Q: What chemical problem does this site pose for a binder?

A: The target, an SRPBCC family protein from Henriciella, presents helices and loops where nonpolar side chains lie among acidic and basic ones. A binder has to cover the greasy patches while accommodating the charges beside them. All structures and binding effects described here are computed predictions, not measurements.

Q: The target sequence is: MTQHVIEDDFATLTAPTTLLIKRWLPGKRERVWDYLTDSDLRRKWLAAGDMAPTPGHKFTLTWRNDDLSPDAPAPEGKSGEHSLDSEIVTFDPPEKLEFRWGNGTVTFKLEQKGEKTLLTLTHTGIETRSGRVGISTGWHSHLDLLVSEVSGTERDAFWTKYEALNKIYEERVPA

The starting binder, a nanobody, is: EVQLVESGGGVVQPGGSLRLSCVASRIPYGIVLMAWYRQTPGNQRDWLATILDESTLRYADSVKGRFTVSRDNAKNTVYLQMNSLRPEDTALYYCRDIIHRYWGQGTLVTVSS

Predicted complex (target, then binder):
Amino acid sequence: MTQHVIEDDFATLTAPTTLLIKRWLPGKRERVWDYLTDSDLRRKWLAAGDMAPTPGHKFTLTWRNDDLSPDAPAPEGKSGEHSLDSEIVTFDPPEKLEFRWGNGTVTFKLEQKGEKTLLTLTHTGIETRSGRVGISTGWHSHLDLLVSEVSGTERDAFWTKYEALNKIYEERVPA
Amino acid sequence: EVQLVESGGGVVQPGGSLRLSCVASRIPYGIVLMAWYRQTPGNQRDWLATILDESTLRYADSVKGRFTVSRDNAKNTVYLQMNSLRPEDTALYYCRDIIHRYWGQGTLVTVSS
């Protein structure tokens, strides 16, 4: 039986509560690193918040997803500002950024592959199925904006894409 | 890989109508989130309409009331019905698969006397 090829852009579970998602980005790791670590650049696709390059540094990430989706309303309960208090675990430019997310950890790894950068995101400790659906949907939607920012290509409205991807991830994530 | 083919463009008088089609093939999960854009020479593509399902539709202000987006999932096809066409609607019209971030090749609409 021929195995179906998994789409490179979609999140997968590498363990029961750990997700993995990848993106190919044009250019050098150092530029992509700036989009992960500089608050002004990161807020264009994910969340604002100042990071010091020091393991143990506590900081706050602040999402304003409505600003990423000016032509589409948020789903019920998703509008407005959301924050996460976090802590730097690894700050190894331009290769690895790791920070706390609740009881889990988010890790960005950047690999230089010729004139492109492969970004790999791993998010551990997602204990509920509804959490795995929501977090997969969120990372996919946000990482598509990162690709658009780095590539200078079309930005799709965040909430409209989020809504569609949520339906897909409800089917993809095991019960 | 996803392939999107637009058709239905042509030359029409002001006030006329055209119906554009976009047929998708080799699309994982089918057509889920589709949009129409248009582009004039030297300018960025302008968003026109997005369709997620029969009740989740969005339109740019410049085309509200004149353009209607619809879909036929059995045919993997999205449509753009364009009514009350104006010379400023002259453009290359593209469909986009937003989930997979693909563009079609475009179909030309010319509105002139």

How are residues numbered and steps judged?

A: Numbering is sequential along each chain, not by an antibody scheme. Each step makes a replacement in the incumbent, the best design so far, and is compared with it.

Q: How would you describe the predicted impact of D53L on binding?

A: Negligible, most likely. The binder's Asp53, in CDR2, forms a salt bridge with the target's Lys167. Leucine gives up the charge pairing but rests against the same lysine, whose long hydrocarbon stem may offer compensation. The incumbent keeps Asp53.

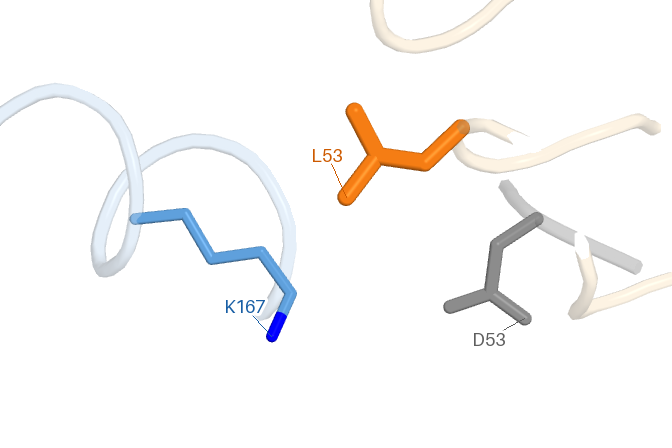
D53L beside the target's Lys167, with the old side chain gray, the new one orange and target residues blue. These views use one predicted model apiece and draw its polar contacts as dashes; the description keeps to bonds found in a majority of the models.

Q: Is H100G expected to loosen the binder's hold?

A: No, the predicted hold becomes firmer. His100, in CDR3, has no steady contact with the target, and glycine only grazes the target's Ile6. Meanwhile, the binder's Tyr29 gains contact with Ile6 and loses its hydrogen bond to the target's Arg172. Removing the ring may let the loops settle better around Ile6. Gly100 is carried forward.

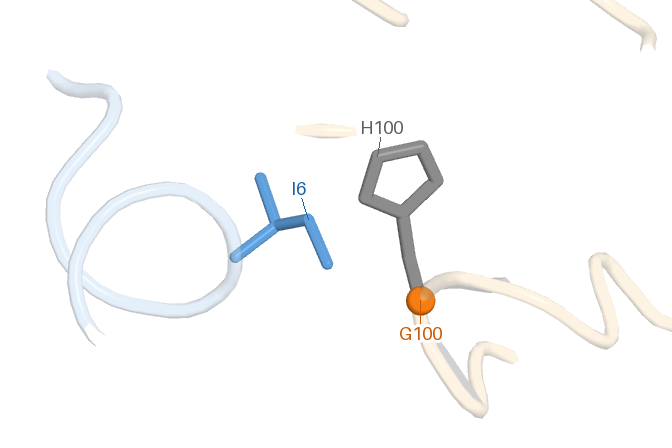
H100G with the target's Ile6.

Q: Summarise the modelled binding consequence of V32I.

A: Enhanced binding is predicted. In the incumbent, Val32 of CDR1 lies against the target's Ala164. Isoleucine keeps that contact and also reaches Ile168, so its extra carbon plausibly covers more of this nonpolar helix face. The backbone of the binder's Gly100 also gains a hydrogen bond to the target's His4. Ile32 joins the incumbent.

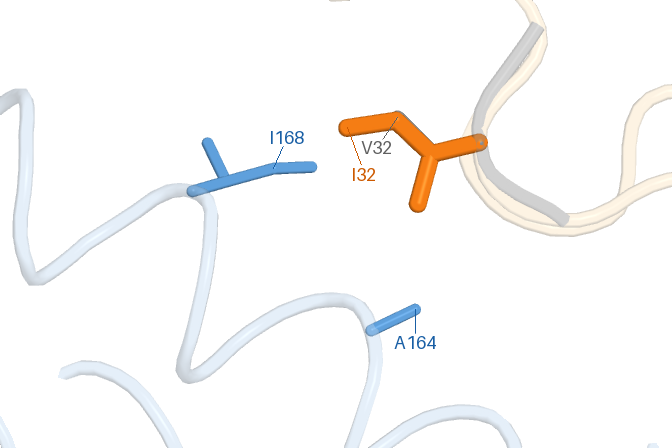
V32I with the target's Ala164 and Ile168.

Q: On this updated incumbent, would D53L help or hurt?

A: Neither, really, according to the prediction. Once again, the salt bridge to the target's Lys167 gives way to simple contact with that lysine, and the exchange appears about even. Asp53 stays.

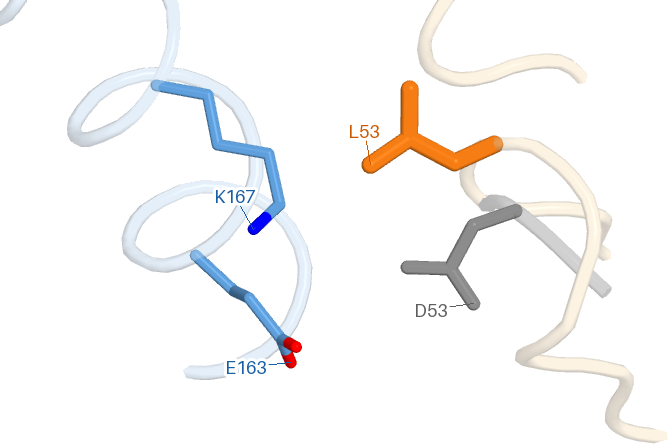
D53L with the target's Glu163 and Lys167.

Q: What impact is L33I expected to have?

A: Strongly negative, most likely. Leu33, in CDR1, nestles against the target's Thr160, Lys161 and Ala164, whereas isoleucine retains only Ala164. Nearby, the binder's Tyr29 loses the target's Phe10 and Ile168, and Ile32 loses Ala164. New polar contacts from framework Tyr37 to the target's Asp156, and from framework Arg45 to its Glu154, do not make up the difference. Branching closer to the backbone probably spoils the fit against the helix. Leu33 remains.

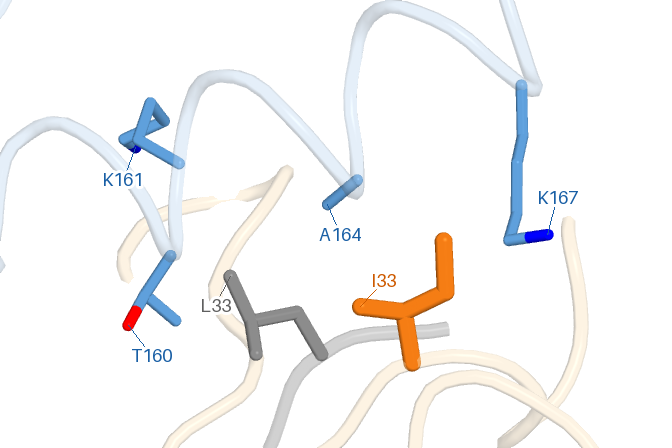
L33I with the target's Thr160, Lys161, Ala164 and Lys167.

Q: Does I31L reduce the modelled hold on the target?

A: No, it is predicted to become firmer. Neither isoleucine nor leucine at this CDR1 position touches the target steadily, and the backbone hydrogen bond from the binder's Gly100 to the target's His4 disappears. The contacts do not explain the gain, though an effect on loop shape is possible. Leu31 is carried forward.

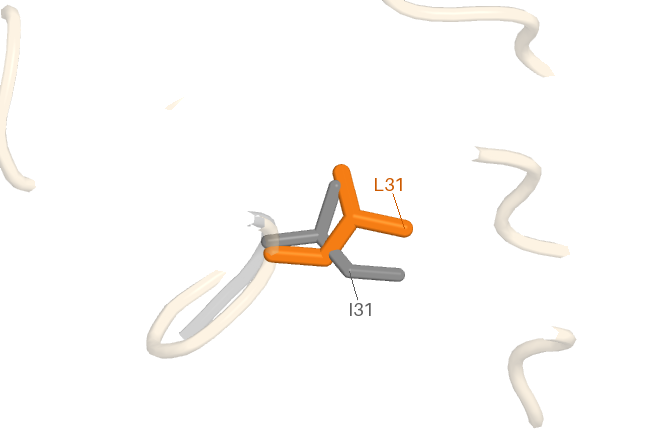
I31L, with no target residue close enough to be drawn.

Q: Summarise what I32V means for predicted binding.

A: Reduced binding is expected. The binder's Ile32 now touches the target's Ala164, Lys167 and Ile168, and valine gives up Lys167. The particular contact differs from the earlier comparison, but both suggest that the longer side chain covers this helix better. The incumbent keeps Ile32.

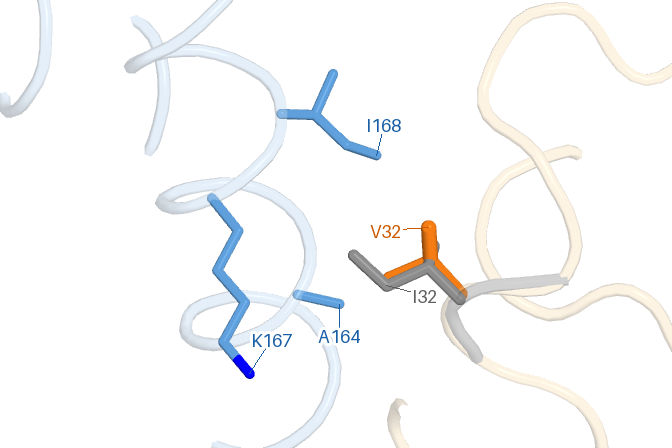
I32V with the target's Ala164, Lys167 and Ile168.

Q: Would R96W help or hurt the modelled interaction?

A: Hurt, and by a lot. Arg96, in CDR3, lies along the target's Glu154 and forms a salt bridge with Asp156. Tryptophan merely brushes Asp156. The binder's Tyr37 also loses its hydrogen bond and packing with Glu154, and Arg101 loses its packing against the target's Asp144, although Ile99 gains contact with the target's Lys161. A bulky, neutral ring seems a poor substitute for a flexible positive charge at this acidic loop. Arg96 stays.

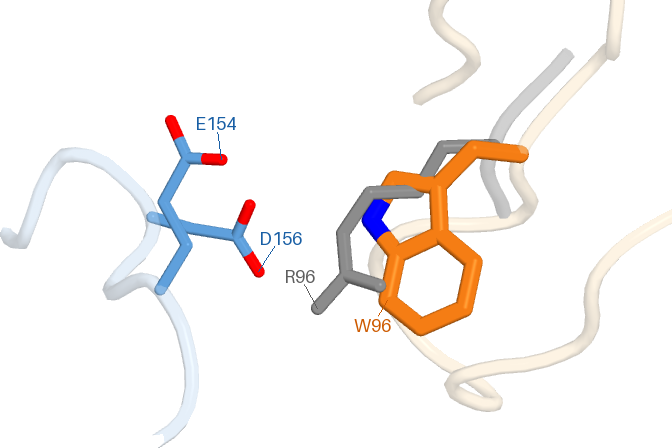
R96W with the target's Glu154 and Asp156.

Q: How would you describe the computed impact of L52T?

A: Negative, most likely. Leu52, in CDR2, leans on the target's Glu163 and Ala164, while the shorter, more polar threonine makes no lasting contact. The binder's Ile32 also loses the target's Lys167. Its Glu54 gains a salt bridge to that lysine and its Ile99 reaches Ala164, but these apparently cannot replace leucine's coverage of the helix. Leu52 is retained.

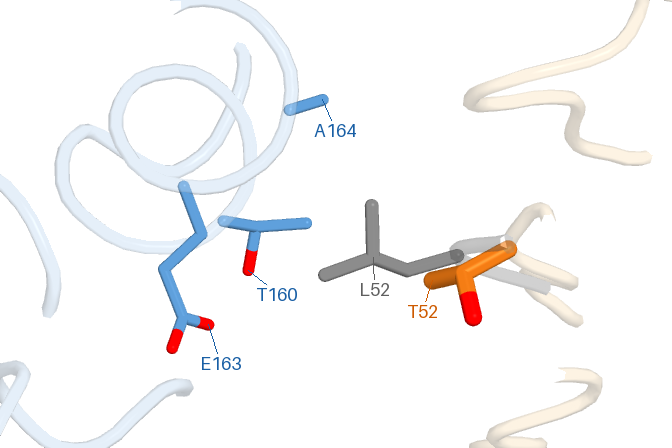
L52T with the target's Thr160, Glu163 and Ala164.

Q: Is Y102F predicted to weaken the hold?

A: No, the modelled hold is essentially unaffected. Tyr102, in CDR3, hydrogen bonds to the backbone of the target's His4 and sits against His4 and Ile6. Phenylalanine, lacking the hydroxyl, keeps only Ile6, which suggests that the His4 contacts add little. Tyr102 stays.

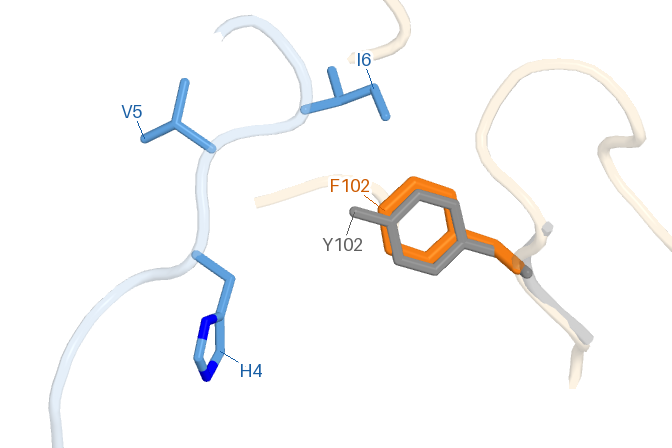
Y102F with the target's His4, Val5 and Ile6.

Q: Summarise the expected binding consequence of G100H.

A: Greatly reduced binding is predicted. The binder's Gly100 lightly skims the target's His4 and Ile6. Histidine presses against Ile6, while the binder's Tyr29 leaves Ile6 and returns to the target's Arg172, touching it and hydrogen bonding to it. This mirrors the earlier step at this position and suggests that the ring keeps Tyr29 from a more favorable placement. Gly100 remains.

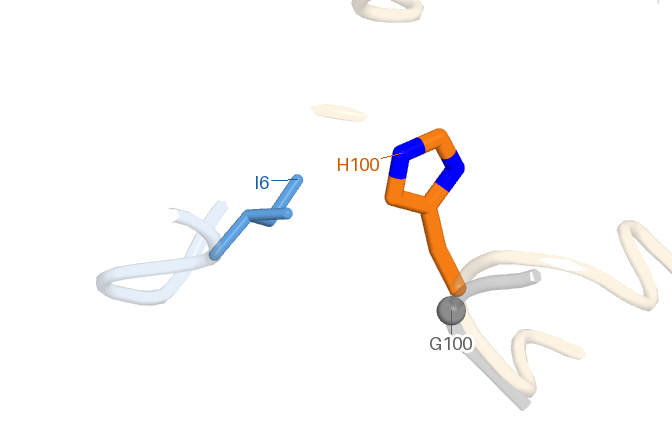
G100H with the target's Ile6.

Q: Would L33Y help or hurt in the predictions?

A: Hurt, severely. Tyrosine touches the same target residues as leucine: Thr160, Lys161 and Ala164. However, the binder's Ile32 loses the target's Lys167, and Tyr37 loses its hydrogen bond to the target's Glu154. The larger ring may disturb how its neighbors sit. Together with the isoleucine result, this points to a position that is sensitive to shape, and Leu33 stays.

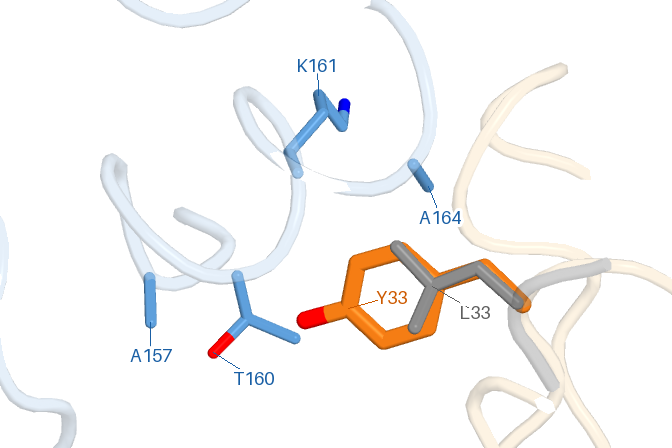
L33Y with the target's Ala157, Thr160, Lys161 and Ala164.

Q: What impact would D53A have on predicted binding?

A: Negligible, most likely. Alanine loses the salt bridge but still touches the target's Lys167. Since small and large nonpolar replacements both match aspartate, the charge pair seems to contribute little, perhaps because water competes for both charges. The incumbent is unchanged.

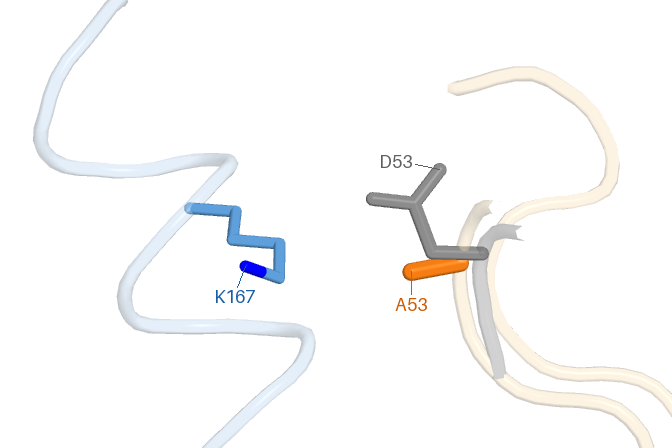
D53A with the target's Lys167.

Q: Does R101L reduce the computed hold?

A: Yes, the predicted hold is sharply reduced. Arg101, in CDR3, forms salt bridges with the target's Asp9 and Asp144 and fits against Asp144 and Val147, despite the nearby positive charges of Arg23 and Lys161. Leucine loses all of this and touches only the target's His4. The binder's Tyr37 also loses its hydrogen bond to the target's Glu154, and Arg96 loses its packing there. Pairing with the aspartates apparently outweighs any repulsion. Arg101 is kept.

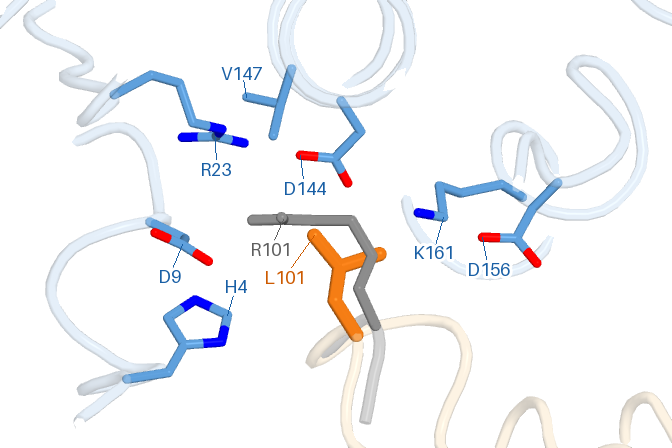
R101L with the target's His4, Asp9, Arg23, Asp144, Val147, Asp156 and Lys161.

Q: Summarise the modelled consequence of Y102N.

A: Binding is predicted to be about unaltered. Asparagine gives up tyrosine's contacts with the target's His4 and Ile6 and makes no steady ones of its own. Even the ring therefore seems dispensable. The incumbent keeps Tyr102.

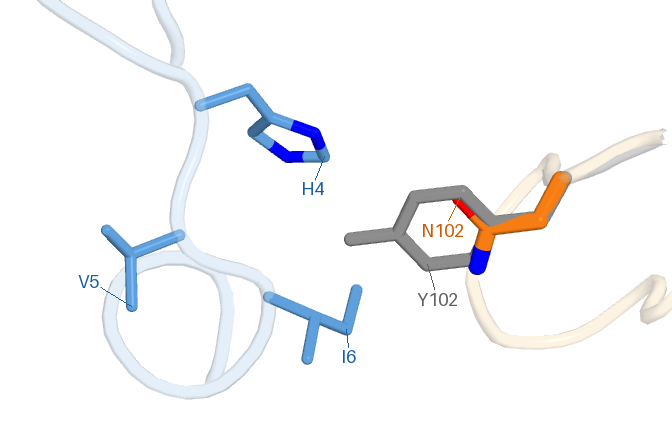
Y102N with the target's His4, Val5 and Ile6.

Q: Which design is best overall?

A: The one carrying H100G, V32I and I31L. It is predicted to bind far better than the start, and its interface is modelled with confidence.

Its sequence is: EVQLVESGGGVVQPGGSLRLSCVASRIPYGLILMAWYRQTPGNQRDWLATILDESTLRYADSVKGRFTVSRDNAKNTVYLQMNSLRPEDTALYYCRDIIGRYWGQGTLVTVSS

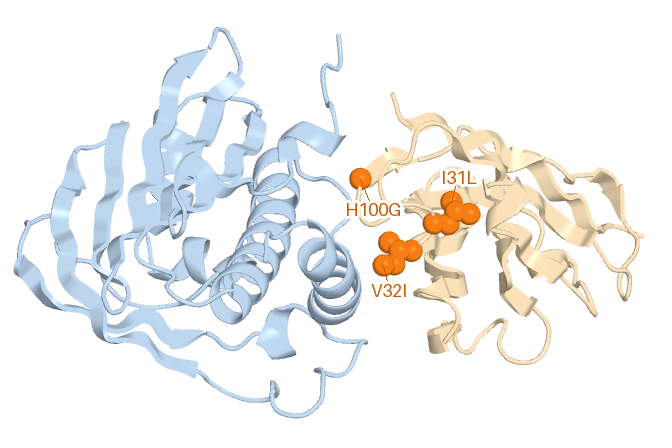
The final complex, with the target pale blue, the binder pale orange and side chains that differ from the start as orange spheres.

Q: What does this target want from a binder?

A: The predictions favor well-fitted aliphatic side chains along the target's helix from Thr160 to Ile168: isoleucine at binder position 32 and leucine at 33 and 52. They also favor arginine at 96, facing the target's Glu154 and Asp156, and at 101, facing its Asp9 and Asp144. Glycine is preferred at 100, apparently letting the binder's Tyr29 meet the target's Ile6, and leucine at 31, for reasons the contacts leave open. Positions 53 and 102 tolerate the replacements tried, despite their polar contacts. The predictions advise against shortening 32 or 52, putting isoleucine or tyrosine at 33, restoring histidine at 100, or trading either arginine for a nonpolar side chain.